# Minibinder mutations against GDP-mannose pyrophosphatase

The target was GDP-mannose pyrophosphatase from unclassified Planctomycetota.

Target sequence: MKVIIKDLKREYDGFFKVDKAVLQHEKFDGSMSREIDRLNLDRGNTVAVILYNKTNNSVVLVKQFRYPAYVDDGPGWLIECVAGIKDNGEVSVARKEVMEETSYKIDKLKYLTRFYPSPGGCSERISIYLAYVEAEVKTKKEKYFGTGNEDIQVIEITLARAFEMIKSGEICDGKTIIGLFHLRDELEKR

Starting binder sequence: QEERDQAELERLVEELRENTGMSDEELEALMSALAEKYGGDPDSPEAQEFLEFLLDNPDDAPQLAAHFIEDVERRQRRLAAAQ

All structures and binding outcomes here come from computation, not experiment.

## L64W and D71E

In binder helix 4, L64 lay against target Y111, and D71 formed salt bridges with target K86, R114 and R125. Mutating both likely made the binder far looser than the parent sequence, the best design so far. The variant could not be placed reliably. Tryptophan's bulk or glutamate's extra length may have spoiled the fit.

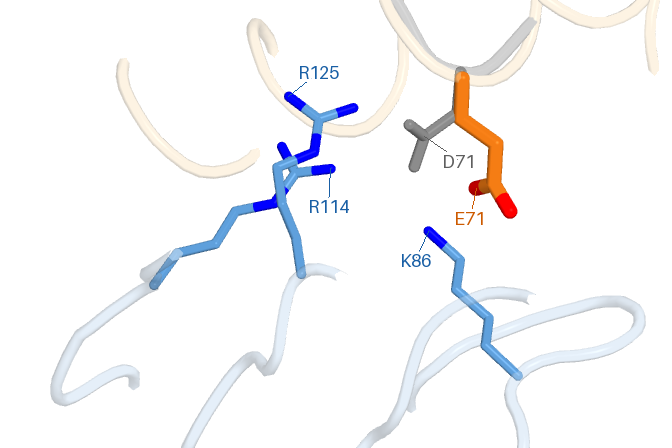
D71E, overlaid on the parent's pose near target K86, R114 and R125, with the old side chain gray, the new one orange and target residues blue. Here and below, any dashes link polar atoms that lie close in one sampled model; the text goes by what most predictions agree on, which may be fewer bonds.

## H67Y and E70S

Binder H67, in helix 4, touched target Y111 and hydrogen-bonded to R114, while E70 paired with target R125. Following these mutations, predicted binding was enhanced, and both were kept. Y67 rested against R114, and S70 made no lasting contact. An aromatic ring can stack on arginine, which may have outweighed the lost polar contacts, though neither mutation was tested alone.

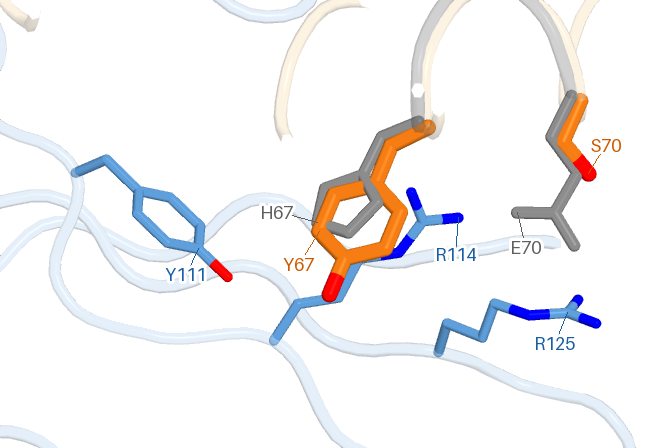
H67Y and E70S with target Y111, R114 and R125.

## A82Q

Binder A82, at the end of helix 4, had no persistent target contact. The A82Q variant was predicted to bind about as tightly as the parent sequence and was set aside. Q82 also stayed clear of the target. A new salt bridge between binder D56 and target K108 brought no evident benefit.

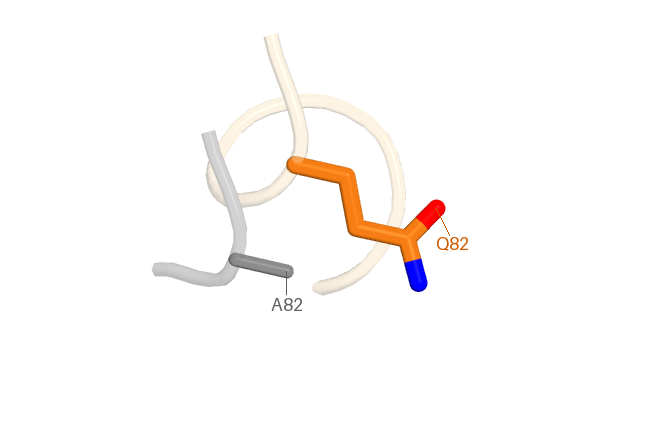
A82Q, with no target residue close enough to draw.

## F53Y and L64Y

Binder F53, in helix 3, sat against target V91, L109 and Y129, and L64 against target Y111. The two tyrosines likely made a far looser binder, for which no dependable pose emerged. Either a hydroxyl in the hydrophobic patch or a larger ring at position 64 could have been responsible.

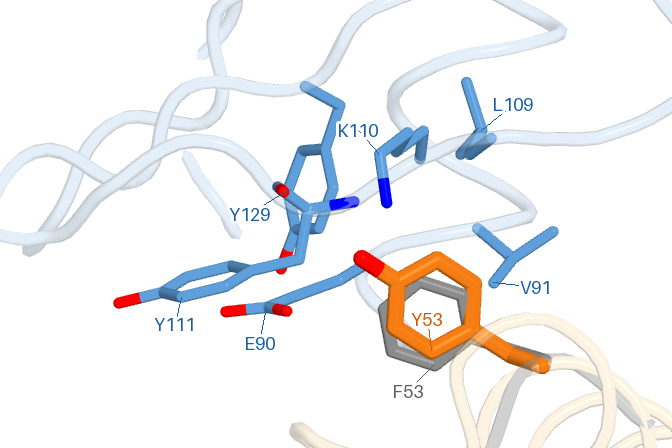
F53Y, overlaid on the parent's pose near target E90, V91, L109, K110, Y111 and Y129.

## F53L

This variant changed only the binder residue facing target V91, L109 and Y129. Following F53L, predicted binding improved, and the mutation joined the parent sequence. Leucine kept the same partners, while binder Y38 gained a hydrogen bond to the target N88 backbone and binder N57 settled against target Y111. A smaller hydrophobic side chain may have let the surfaces fit more closely.

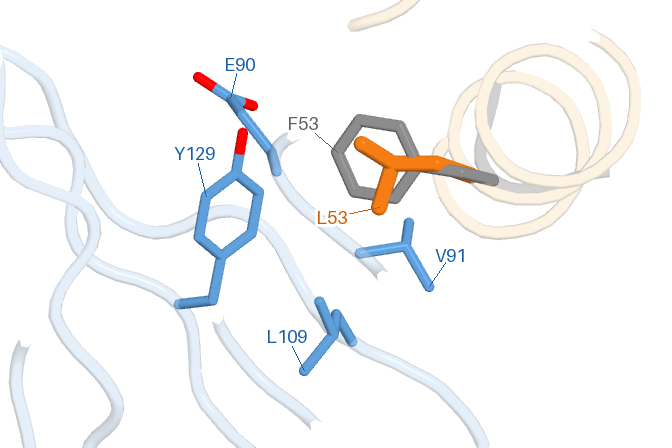
F53L with target E90, V91, L109 and Y129.

## R75E and A82Q

Neither R75 nor A82, both in binder helix 4, touched the target consistently. The double variant was predicted to bind more tightly than the parent sequence, and both mutations were carried forward. The new residues made no lasting contacts to explain this. A82Q alone had changed little in an earlier parent, so R75E was the likelier cause, perhaps by making the helix more negative near the target's basic residues.

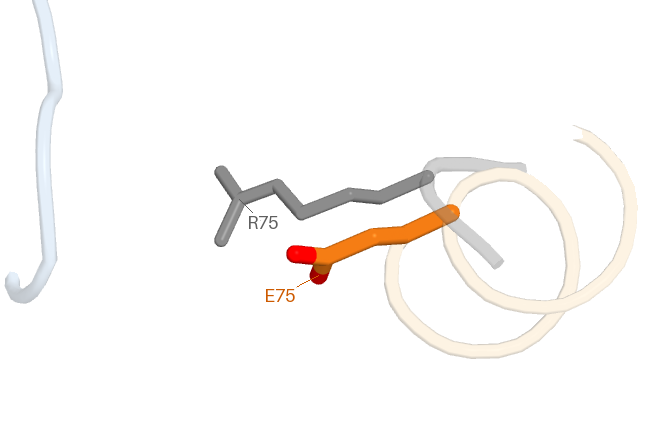
R75E, with no target residue near enough to show.

## Y38H and L64K

Binder Y38, in helix 2, hydrogen-bonded to the target N88 backbone, and L64 contacted target Y111. These mutations likely left the binder much looser than its parent, and its position on the target was uncertain. Histidine may have been too short to reach N88, and lysine put a charge at a hydrophobic contact.

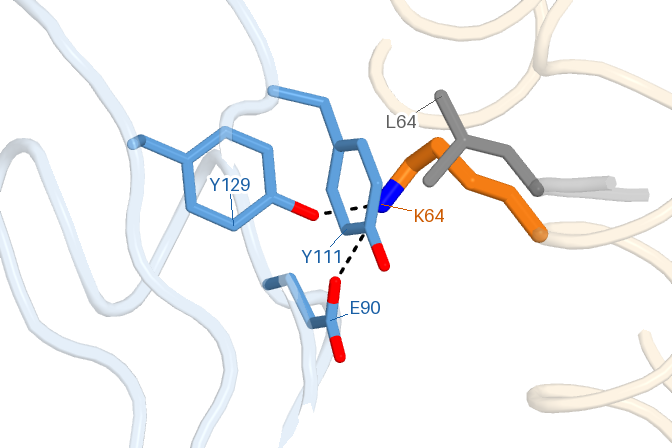
L64K with target E90, Y111 and Y129.

## E49R and D56F

In binder helix 3, E49 touched target V91 and formed a salt bridge with R95, while D56 lay against target K108. Following these mutations, predicted binding was essentially unaltered, and the parent stood. R49 still touched V91 but brought positive charge near R95, and binder Y38 lost its hydrogen bond. F56 spread across target K108, L109 and K110, and binder E46 gained a hydrogen bond to target S92. The gains and losses may have cancelled.

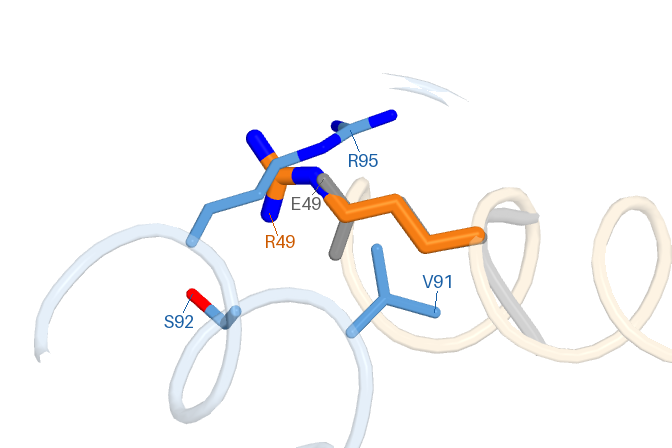
E49R with target V91, S92 and R95.

## D60E

Binder D60, in helix 4, paired with target K110 and touched Y111. The D60E variant was predicted to bind as tightly as the parent sequence and was not adopted. Glutamate kept both interactions, suggesting room for either acidic side chain.

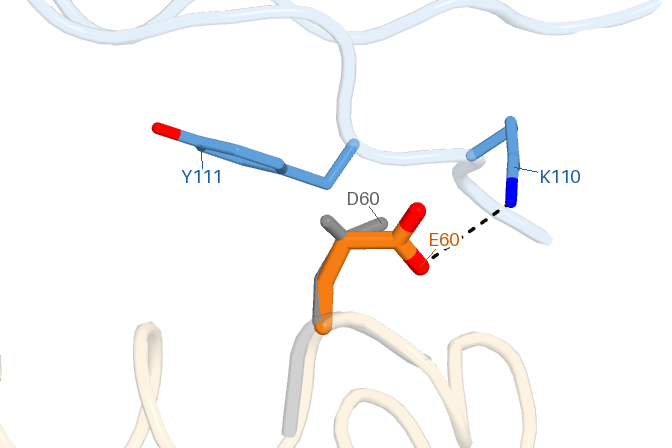
D60E with target K110 and Y111.

## L64I and Y67V

Binder L64 and Y67 rested on target Y111 and R114, respectively. Replacing them likely made a far looser binder. I64 and V67 kept those partners, so the contacts alone did not explain the drop. Both are β-branched and less suited to a helix, and valine offers arginine no ring to stack on.

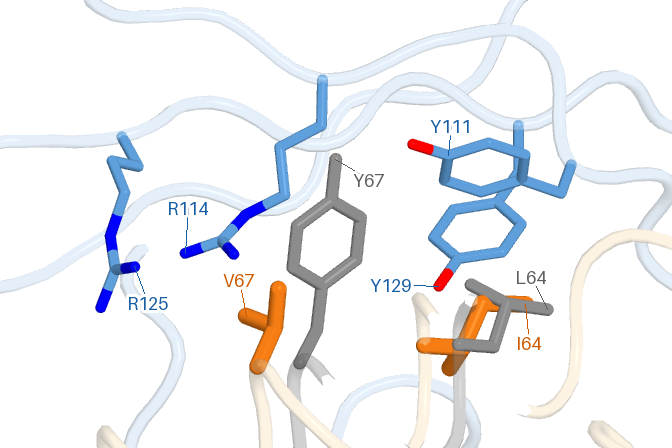
Y67V and L64I with target Y111, R114, R125 and Y129.

## D56E and D60M

Binder D56 touched target K108, and D60 contacted target K110 and Y111. Following these mutations, predicted binding was reduced, and the parent was retained. E56 added a hydrogen bond to the target L109 backbone, while M60 kept Y111 but lost the K110 salt bridge. Since glutamate had been tolerated at position 60, the missing charge was a plausible cause.

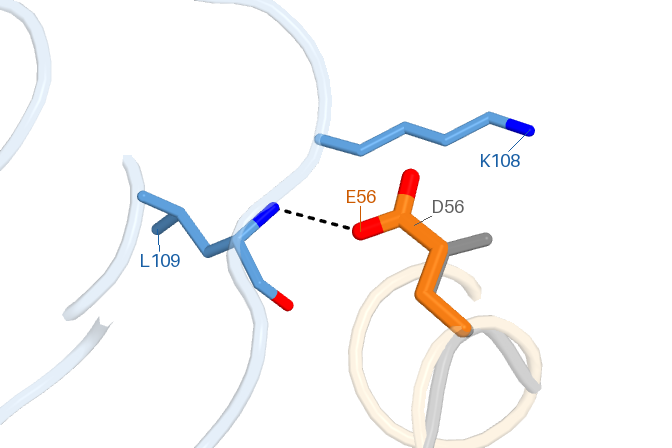
D56E with target K108 and L109.

## E46N and E49D

Binder E46 grazed target N88, and E49, in helix 3, contacted target V91 and R95. This variant was predicted to bind more tightly and became the parent sequence. N46 brushed target N88, G89 and S92, while D49 kept both the V91 contact and the R95 salt bridge. Shorter side chains may have fitted better here, but their separate effects were unresolved.

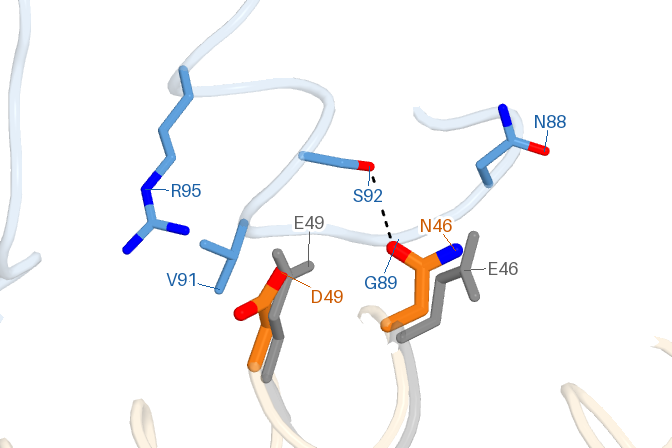
E49D and E46N with target N88, G89, V91, S92 and R95.

## D60L and L64E

Binder D60 and L64 both lay against target Y111 in this parent. Exchanging their acidic and hydrophobic characters likely made the binder far looser, and no reliable complex was modelled. Burying a charge at position 64 may have been costly, as may removing the acid near target K110.

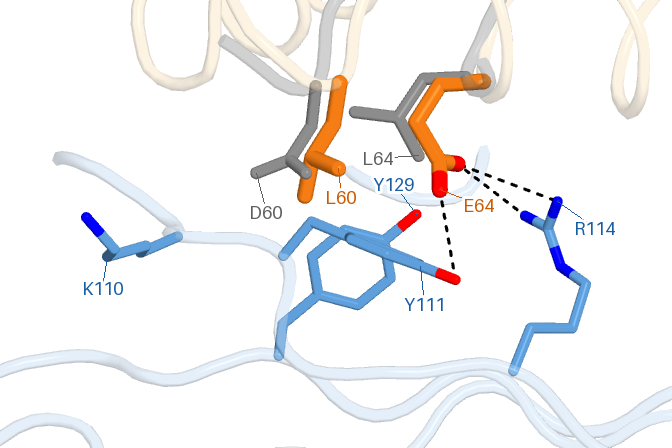
L64E and D60L with target K110, Y111, R114 and Y129.

## K37R and R74H

Binder K37, in helix 2, only grazed target N88, while R74, in helix 4, sat near the like charges of target R114 and R125. Following these mutations, predicted binding was about the same, and neither was kept. R37 brushed target D87 and N88, and H74 brushed R125. Binder R78 paired with target D19 but also approached R10, so one repulsion may have replaced another.

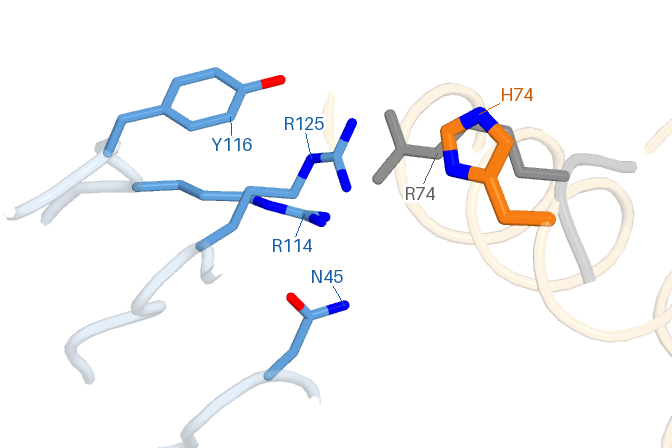
R74H with target N45, R114, Y116 and R125.

## D49T and L64K

Binder D49 touched target V91 and paired with R95, and L64 touched target Y111. The variant was predicted to bind far less tightly than the parent sequence and had no trustworthy pose. Threonine could not form the salt bridge, but L64K was the stronger suspect, having also accompanied a large drop with a different partner mutation.

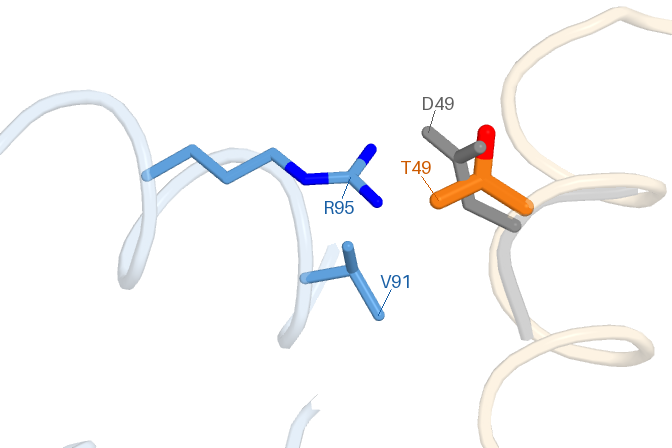
D49T, overlaid on the parent's pose near target V91 and R95.

## Y38S and D49N

Binder Y38 lay against target N88 and hydrogen-bonded to its backbone, while D49 contacted target V91 and R95. These mutations likely made the binder looser and were dropped. S38 lost touch with the target, and N49 kept V91 without the salt bridge. Those losses apparently outweighed a salt bridge between binder D71 and target R125 and the easing of repulsion between binder R74 and target R114.

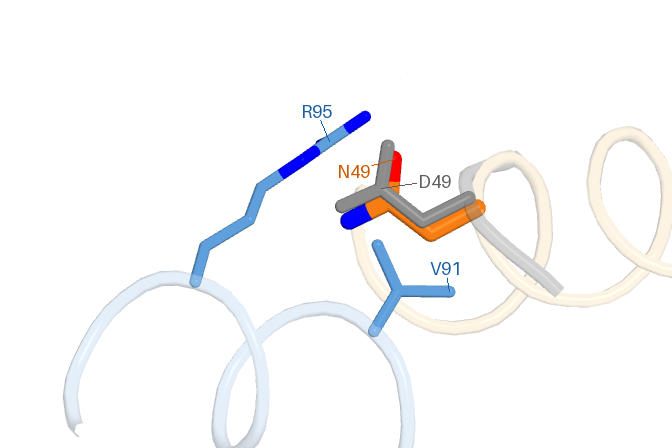
D49N with target V91 and R95.

## The best design

The best design carried E46N, E49D, F53L, H67Y, E70S, R75E and A82Q. It was predicted to bind far better than the starting binder, with a confidently modelled interface.

Final sequence: QEERDQAELERLVEELRENTGMSDEELEALMSALAEKYGGDPDSPNAQDFLELLLDNPDDAPQLAAYFISDVEREQRRLAAQQ

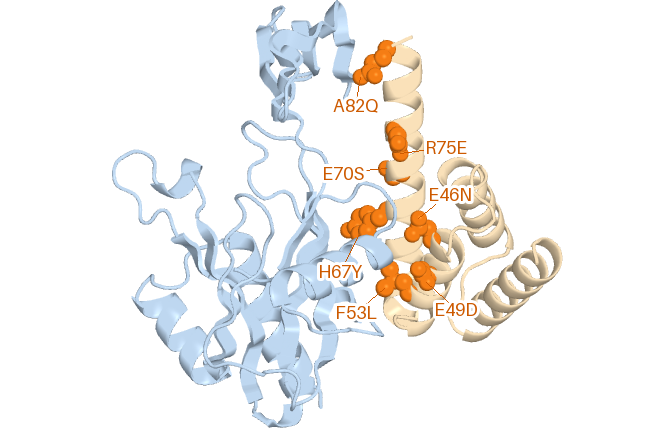
The final complex, with the target pale blue, the binder pale orange and side chains that differ from the start as orange spheres.

## What this target wants from a binder

The predictions favored hydrophobic contacts flanked by acids facing the target's basic residues. At binder position 53, leucine suited target V91, L109 and Y129 better than phenylalanine. Binder L64 against target Y111 appeared especially sensitive: every variant replacing it fared far worse, although each carried a second mutation.

The best model also placed binder Y67 on target R114, Y38 at target N88, and D56 against target K108. Binder N57, never varied, hydrogen-bonded to the backbone of target L109 and Y111. Among the binder's acids, D49 paired with target R95, D71 paired with K86 and R114, and either aspartate or glutamate served at position 60, near K110 and Y111.

With the caution that most mutations came in pairs, the predictions argued against bulky, charged or β-branched residues at binder position 64, against shrinking Y38 or Y67, and against neutralizing position 49 or 60.